# Designing a minibinder against an esterase

Target esterase: MKVVLLPGNGYHDDINKYYWFPYLIEKLTHLGLEVIAKNMPDWYLARRKYWEPFIIDTLKADKNSILVGHSSGAAATMRVLEKIKVFGAILVAGHYTDLGYREDKLSGYFDEPWKWSTIKKNTKWIAQFASKDDPFIPIEHSRFINNKLNTEYFEFENEQHFGYPNPKKEFPEIIELIKKKIKNNSSIFIFF

Starting binder: SERIRRAVADLRRKVAEKLAGRPSFDEHDVREAIIDVLVEDDNPEFIELSALPESPKVWSEKFGSDGPEAVERLKEAVAAVRRR

Computed backbone of the complex, before any changes:
């Protein structure tokens, strides 16, 4: 089981320093999971024509993968799920339209309708983390995505963009969620 | 690597050229300049970049009030490195 970490666009350092990614790498590695946190191509625009093939063909996301996407990385996660099956997905501060941002208009993620039923079918579970005070992402986006995907939904009051403008170095809720999902997969009591 | 350093220098120079001639520029202006360079220049080496050390905030804070002079100094420094 591997966990693939996908950042937002426009980070100006190595992604192994991205927000709470160092925390996830440490905690998930100690659980015996392979953690993939690679610098992405086209880092500033995160364009889908470069990110989707990179996630699928270079990072080798597959049915034994958990994708964790933040912001643009959440949009990339949903588009990848239109194409391949994974074990699980975690969307952090996701959105389903470009929201008028030029980078998002150029990214390509919002240029065609979302295949919601395909996304839902191509993963065993989806969780979503959203915050009502996010300065970029209106909460209605996360609630809409939840309605379409029936996510395990965590809505916060004061987490902002989950690391901007105030830094966030830890994310224990993601660790506990992943622990629950891998434990349930291995500890099954069959009544049928 | 040397190829990545050249690509960073080239991107830095082209962003500086977009901002040249302005009496001042802010973080928004820098973001727009980066976008314009990346969209206009179909340079494969820019696609390989994973960061630019001067974030729009850092760039505007260090150079934004010095406008054309700061931008010209940066372009000259980049050009000198490339000739060596």
């Amino acid at each position: 089981m591997k966990v693939v970490l996908l950042p937002g666009n426009g980070y100006h350092d190595d992604i192994n320093k991205y927000y709470w990614f160092p925390y996830l790498i440490e905690k998930l590695t100690h659980l015996g999971l392979e953690v993939i946190a690679k610098n992405m191509p086209d880092w500033y625009l995160a364009r889908r024509k470069y990110w989707e093939p990179f996630i699928i063909d270079t990072l080798k996301a597959d049915k034994n993968s958990i994708l964790v996407g933040h912001s643009s990385g959440a949009a990339a996660t949903m588009r990848v799920l239109e194409k391949i099956k994974v074990f699980g997905a975690i969307l952090v501060a996701g959105h389903y339209t470009d929201l008028g941002y030029r980078e998002d208009k150029l990214s390509g993620y919002f240029d065609e309708p979302w295949k919601w039923s395909t996304i839902k079918k191509n993963t065993k579970w989806i969780a979503q983390f959203a915050s009502k005070d996010d300065p970029f992402i209106p909460i209605e986006h996360s609630r809409f995505i939840n309605n379409k995907l029936n996510t395990e939904y965590f809505e916060f009051e004061n987490e902002q963009h989950f690391g901007y403008p105030n830094p966030k170095k830890e994310f224990p809720e993601i660790i506990e969620l992943i622990k629950k999902k891998i434990k349930n997969n291995s500890s099954i009591f069959i009544f049928f | 690597s040397e190829r990545i350093r050249r690509a960073v220098a080239d991107l830095r120079r082209k962003v500086a050229e977009k901002l040249a001639g302005r009496p001042s520029f802010d973080e928004h202006d820098v973001r727009e300049a980066i976008i314009d360079v990346l969209v206009e220049d179909d340079n494969p080496e820019f696609i390989e970049l994973s960061a630019l050390p001067e974030s729009p905030k850092v760039w505007s804070e260090k150079f934004g009030s010095d406008g054309p002079e700061a931008v010209e100094r940066l372009k000259e420094a980049v050009a000198a490195v490339r000739r060596r």

Nothing here is measured in an experiment: the structures and the effects on binding are all computational predictions.

## Helices 2 and 3 against the target's loops

Trial 1 makes the replacement I47R in helix 3 of the binder, which is predicted to come out behind the starting design. I47 lies against target D42 and Y50, and its backbone hydrogen-bonds to the backbone of target D42. Arginine keeps that bond and adds one to target Y50, but no longer packs against target D42. The site may suit a compact, nonpolar side chain better than a long, charged one, even one that offers an extra hydrogen bond.

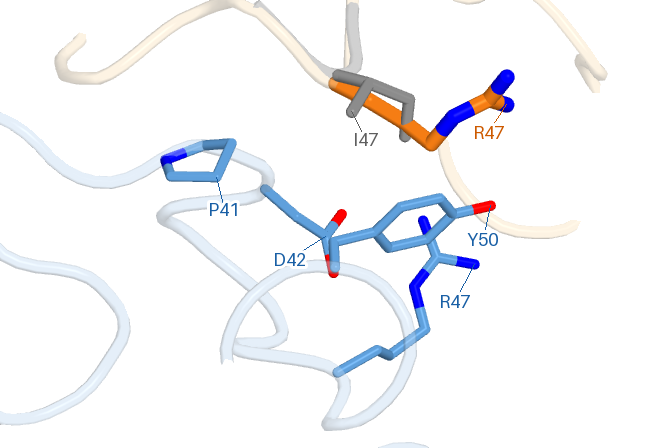
Binder replacement I47R, with the old side chain in gray, the new one in orange, and target P41, D42, R47 and Y50 in blue. Throughout, dashed lines are the polar contacts of just the one model drawn; the discussion ignores those that don't recur across predictions.

In trial 2, R31K and L52P render the binder less potent in predicted binding. In helix 2, lysine settles against target Y44, which R31 only grazes. In the loop after helix 3, L52 touches target W43 and makes a backbone hydrogen bond to target H12, whereas proline holds no lasting contact. Binder L11 and L49 also leave target W43. Proline restricts the backbone and lacks an amide hydrogen, so it may disturb this loop, though its effect is not separated from that of R31K.

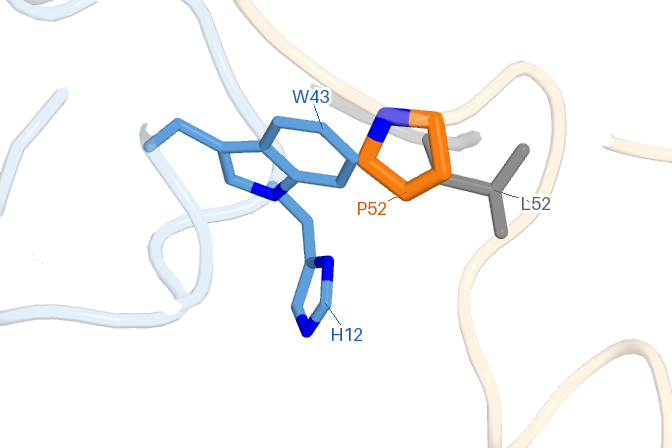
Binder replacement L52P with target H12 and W43.

Carrying I35E, V39L, I47Y and S50L, the binder of trial 3 is greatly impaired in modelled binding relative to the start. In the starting design, I35 nestles among target Y44, L45, R102 and E103, and V39 meets target L106. I47 rests on target D42 and Y50, and S50 on target N39. The variant cannot be placed reliably on the target, so its contacts cannot show which replacement is costly.

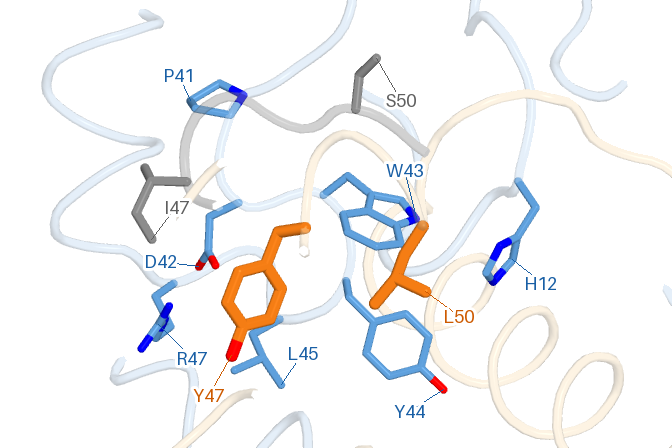
I47Y and S50L, overlaid on the earlier design's pose, with target H12, P41, D42, W43, Y44, L45 and R47.

For trial 4, the model suggests that I47T with A51S leaves affinity far lower than before. Threonine preserves the contacts of I47, while serine only brushes target Y11, H12 and D13, where A51 sits against H12. Binder L11, L49 and L52 all lose their hold on target W43. New contacts, including a salt bridge from binder D42 to target K49, do not compensate. Uncovering the large tryptophan ring may explain the drop, but neither replacement can be singled out.

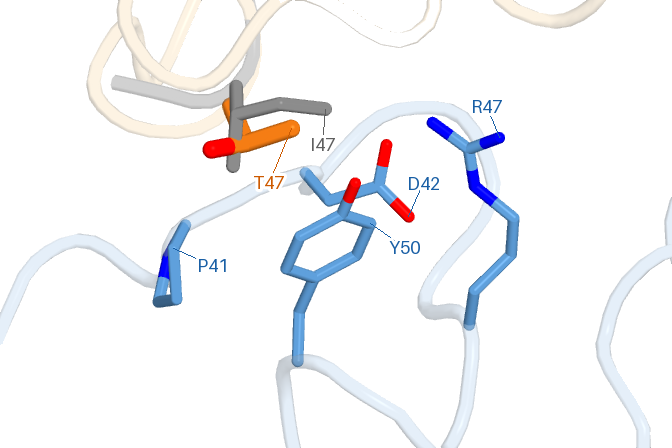
Binder replacement I47T with target P41, D42, R47 and Y50.

## Helix 2 against target Y44, L45 and R102

Trial 5 combines E32K, I35E, D42P and L49V, and if tested it is expected to come out far behind the start. No dependable bound arrangement emerges. Originally, binder E32 forms a salt bridge with target R102, binder D42 skims target Y50 from a loop, and binder L49 touches target W43. Lysine facing target R102 and glutamate near target E103 could both bring repulsion, although these simultaneous changes leave the cause uncertain.

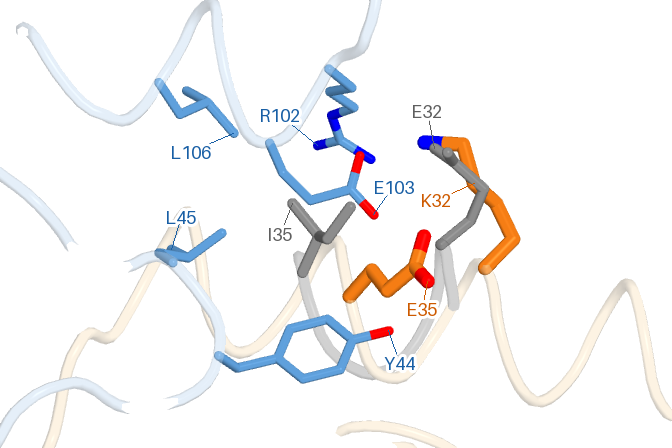
I35E and E32K, overlaid on the earlier design's pose, with target Y44, L45, R102, E103 and L106.

In trial 6, L38A and A51M are predicted to render the binder much less potent. L38 covers target Y44 and L45, and A51 fits against target H12, but the variant has no trustworthy placement. Alanine may leave a gap in the nonpolar patch, methionine may crowd the histidine, or both.

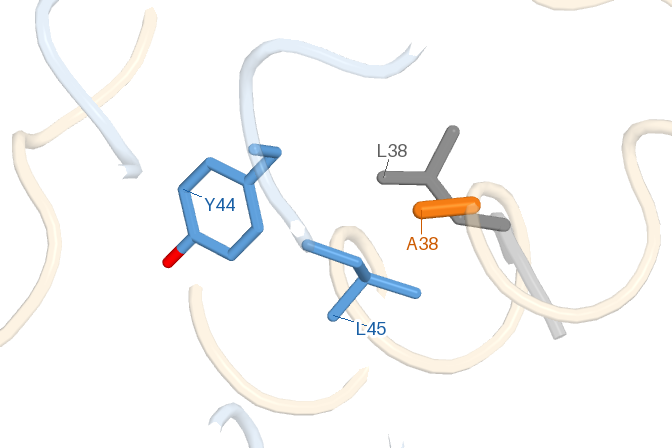
Binder replacement L38A with target Y44 and L45.

Carrying L38I alone, the binder of trial 7 is impaired in predicted binding, so the start remains the current lead. Isoleucine keeps the contact with target Y44 but loses target L45, and binder V39 comes away from target L106. Isoleucine branches closer to the backbone than leucine, and that shape probably fits this patch less well despite being just as nonpolar.

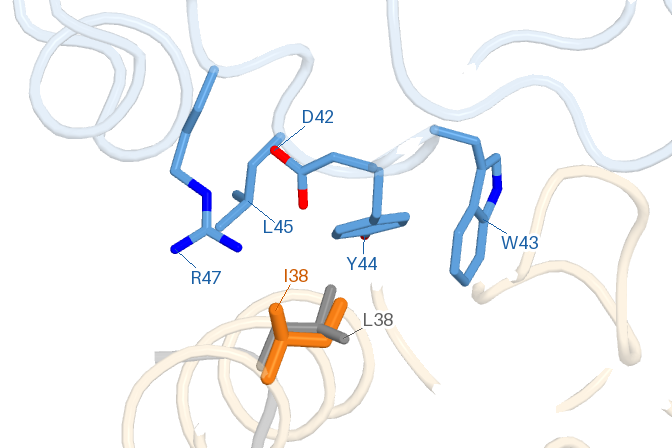
Binder replacement L38I with target D42, W43, Y44, L45 and R47.

## Helix 3 and the target loop around W43

For trial 8, the model suggests that S50T leaves affinity higher than before, and this variant becomes the current lead. Serine merely rests against target N39. Threonine hydrogen-bonds to the backbone of target M40, D42 and W43 and also packs against W43. Its added methyl group may supply nonpolar contact while orienting the hydroxyl toward the loop.

The binder also shifts on the target. Binder D42 gains a salt bridge with target K49, binder A51 moves from target H12 to P41, and binder P56 reaches target D13. Binder L11 and L49 let go of target W43, so those particular contacts appear dispensable.

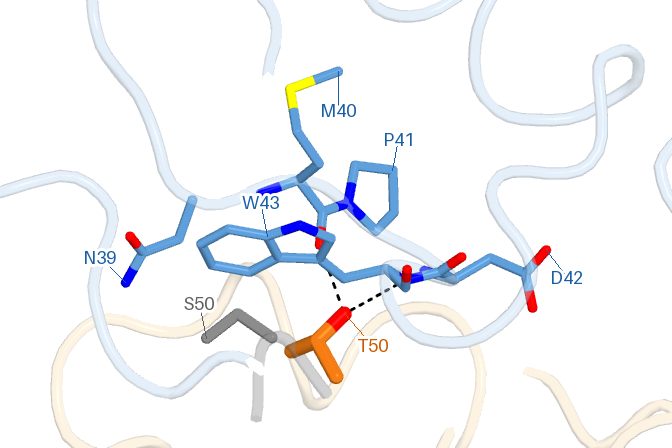
Binder replacement S50T with target N39, M40, P41, D42 and W43.

## Helix 2 and its surroundings

Trial 9 pairs E32R with I34L, and the prediction puts it far behind the current lead. In the lead, E32 pairs with target R102 and I34 leans on target Y44. How the variant would sit is unresolved. Setting arginine against arginine is a plausible cost, echoing the charge reversal in trial 5, but the new shape at position 34 could matter too.

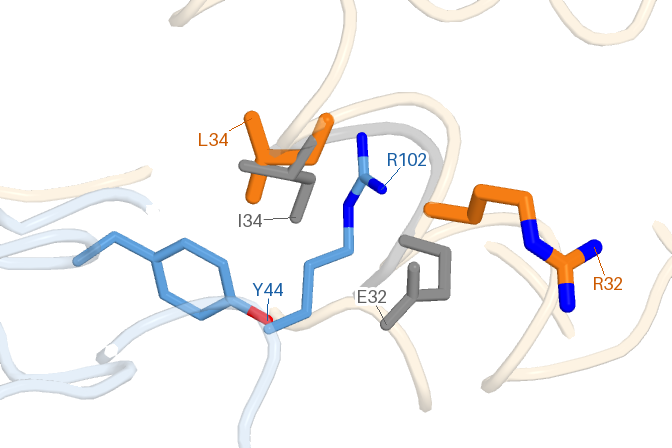
Binder replacements I34L and E32R with target Y44 and R102.

In trial 10, I35D, T50M, P56Y and D66L render the binder about as potent as the current lead in the prediction, and they are not kept. Aspartate trades the broad packing of I35 for a salt bridge with target R102 and contact with target L106, while sitting near the like charge of target E103. Methionine loses the hydrogen bonds of T50 and hardly reaches target W43. Tyrosine touches target H12 and D13, where P56 touches target D13 and D14, and leucine brings the previously unengaged loop position 66 onto target Y44.

Elsewhere, binder R31 exchanges a salt bridge with target E103 for a backbone hydrogen bond to target Y44, and binder I47 loses its backbone bond to target D42. Gains and losses seem to cancel.

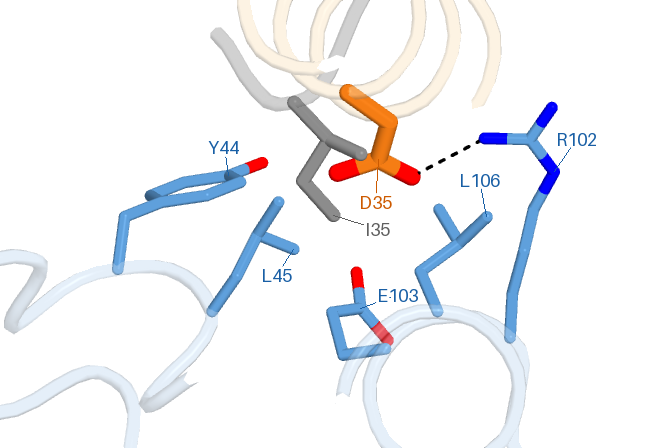
Binder replacement I35D with target Y44, L45, R102, E103 and L106.

Carrying L38I, now alongside T50, the binder of trial 11 is impaired in computed binding relative to the current lead. As in trial 7, the side chain holds target Y44 and gives up target L45, which supports the idea that leucine's reach is useful when nothing else changes.

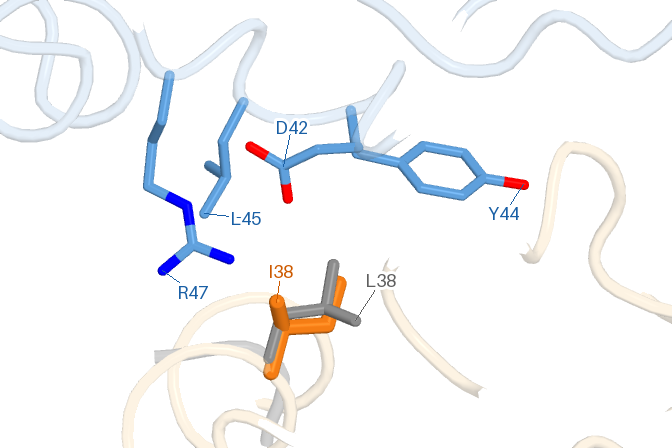
Binder replacement L38I with target D42, Y44, L45 and R47.

For trial 12, the model suggests that L38I, D41E, K57E and K62Y together leave affinity higher than before, and all four pass into the current lead. I38 again touches only target Y44. Binder position 41 in helix 2 and positions 57 and 62 in helix 4 have no persistent target contact before or after. Binder P56 gains target H12, but binder I47 loses its backbone bond to target D42, and T50 loses its bond to target M40 and its packing against target W43. The contacts do not explain the gain. Since L38I alone is unfavorable, the other replacements presumably help indirectly.

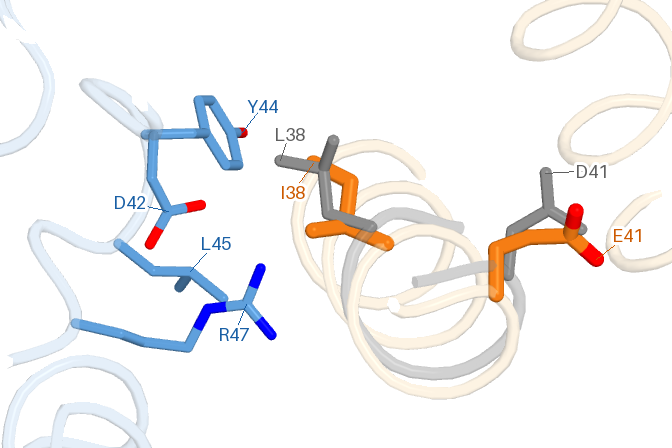
Binder replacements L38I and D41E with target D42, Y44, L45 and R47.

Trial 13 makes I38L, P44K, T50S and Y62L, and if tested it is expected to fall far behind the current lead. L38 regains target L45, and S50 keeps threonine's hydrogen bond to the backbone of target D42. K44 loses the faint contact of P44 with target Y50, position 62 stays clear of the target, and binder I47 slips off target P41. These small changes hardly account for so large a drop. Altered shape or support of helices 3 and 4 is one possibility.

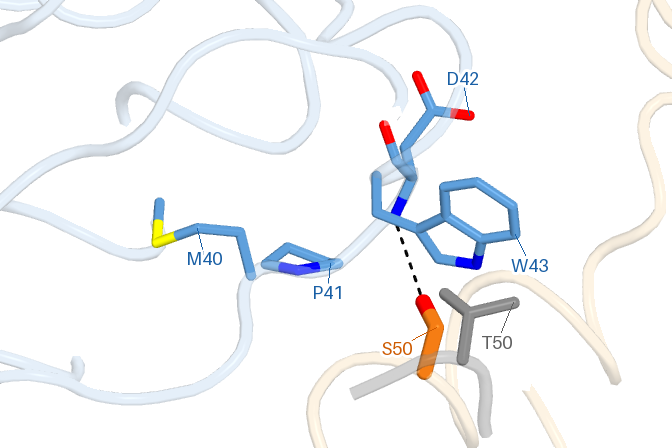
Binder replacement T50S with target M40, P41, D42 and W43.

## From helix 3 into helix 4

In trial 14, A51E and P53I are predicted to render the binder far less potent than the current lead, with no convincing bound position. In the lead, A51 sits against target P41, and the loop residue P53 lightly touches target N39. Glutamate may be too large and polar for alanine's place, and removing proline may loosen the loop. The trial cannot distinguish these effects.

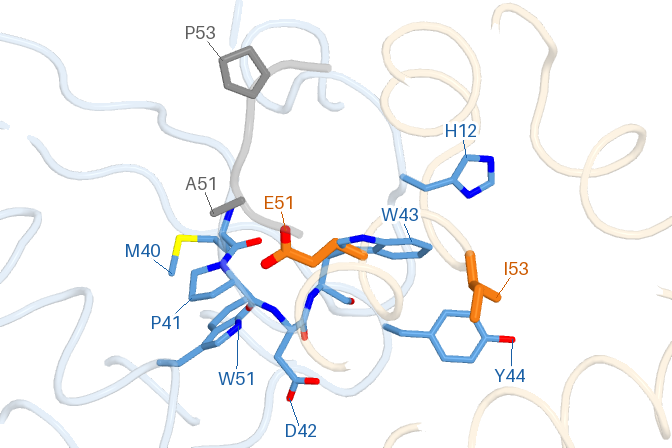
A51E and P53I, overlaid on the earlier design's pose, with target H12, M40, P41, D42, W43, Y44 and W51.

Carrying N43D and S55F, the binder of trial 15 is improved in predicted binding and becomes the current lead. Binder position 43, in a loop, has no stable target contact with either side chain. In helix 4, S55 scarcely reaches target W43, whereas phenylalanine packs against it. Binder R31 also settles onto target Y44. The pairing of aromatic rings is the likeliest explanation, though S55F is not tried alone.

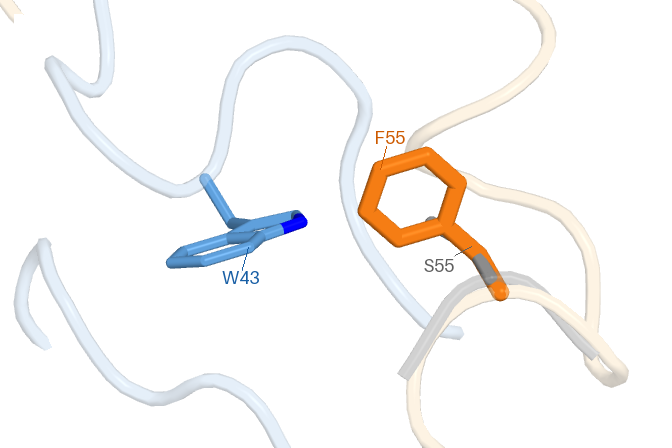
Binder replacement S55F with target W43.

For trial 16, the model suggests that E57D, S60D, E72R and R73E leave affinity about where it was, and the current lead stays. In helix 4, D60 hydrogen-bonds to target H12, which S60 only grazes. Binder position 57, and positions 72 and 73 in helix 5, remain unengaged. The new bond may do little more than replace bonds to water.

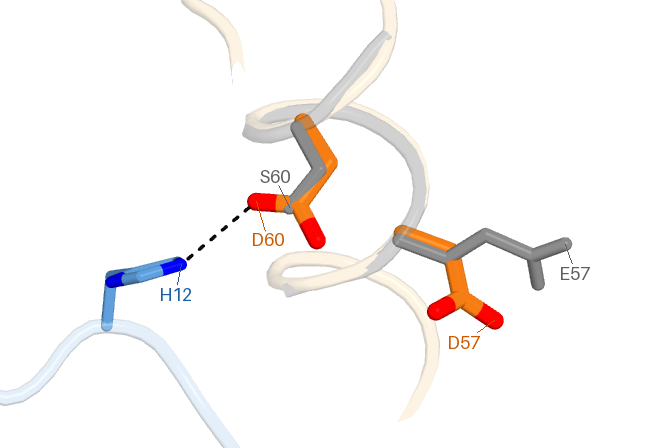
Binder replacements S60D and E57D with target H12.

## The whole interface

The best design overall is that of trial 15, which carries L38I, D41E, N43D, S50T, S55F, K57E and K62Y and is predicted to bind far better than the start.

Its sequence: SERIRRAVADLRRKVAEKLAGRPSFDEHDVREAIIDVIVEEDDPEFIELTALPEFPEVWSEYFGSDGPEAVERLKEAVAAVRRR

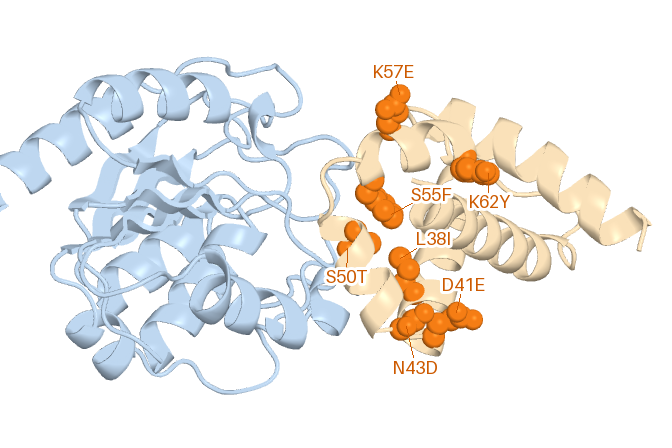
The whole final complex, with the target in pale blue, the binder in pale orange, and side chains that differ from the start as orange spheres.

The final interface is modelled with confidence, and the predictions favor a nonpolar center with complementary charges around it. Aliphatic side chains at binder positions 34, 35, 38 and 39 together cover target Y44, L45 and L106. Leucine is preferred at 38 when compared directly, although the best design has isoleucine. Acidic binder E32 and D36 pair with target R102, binder R31 pairs with target E103, and binder D42 engages target R47, K49 and Y50.

Along the target's loops, the predictions favor isoleucine at binder position 47 against target P41, D42 and Y50, threonine at 50 bonding to the target backbone, and a small alanine at 51. Aromatic binder F55 and W59 cover target W43, while binder P56 meets target H12 and D13.

The predictions argue against arginine at binder position 47. With less certainty, because the evidence comes from combined replacements, they also disfavor a positive charge at 32, glutamate at 35, alanine at 38, larger side chains at 51, proline at 52, and changes that leave target W43 uncovered.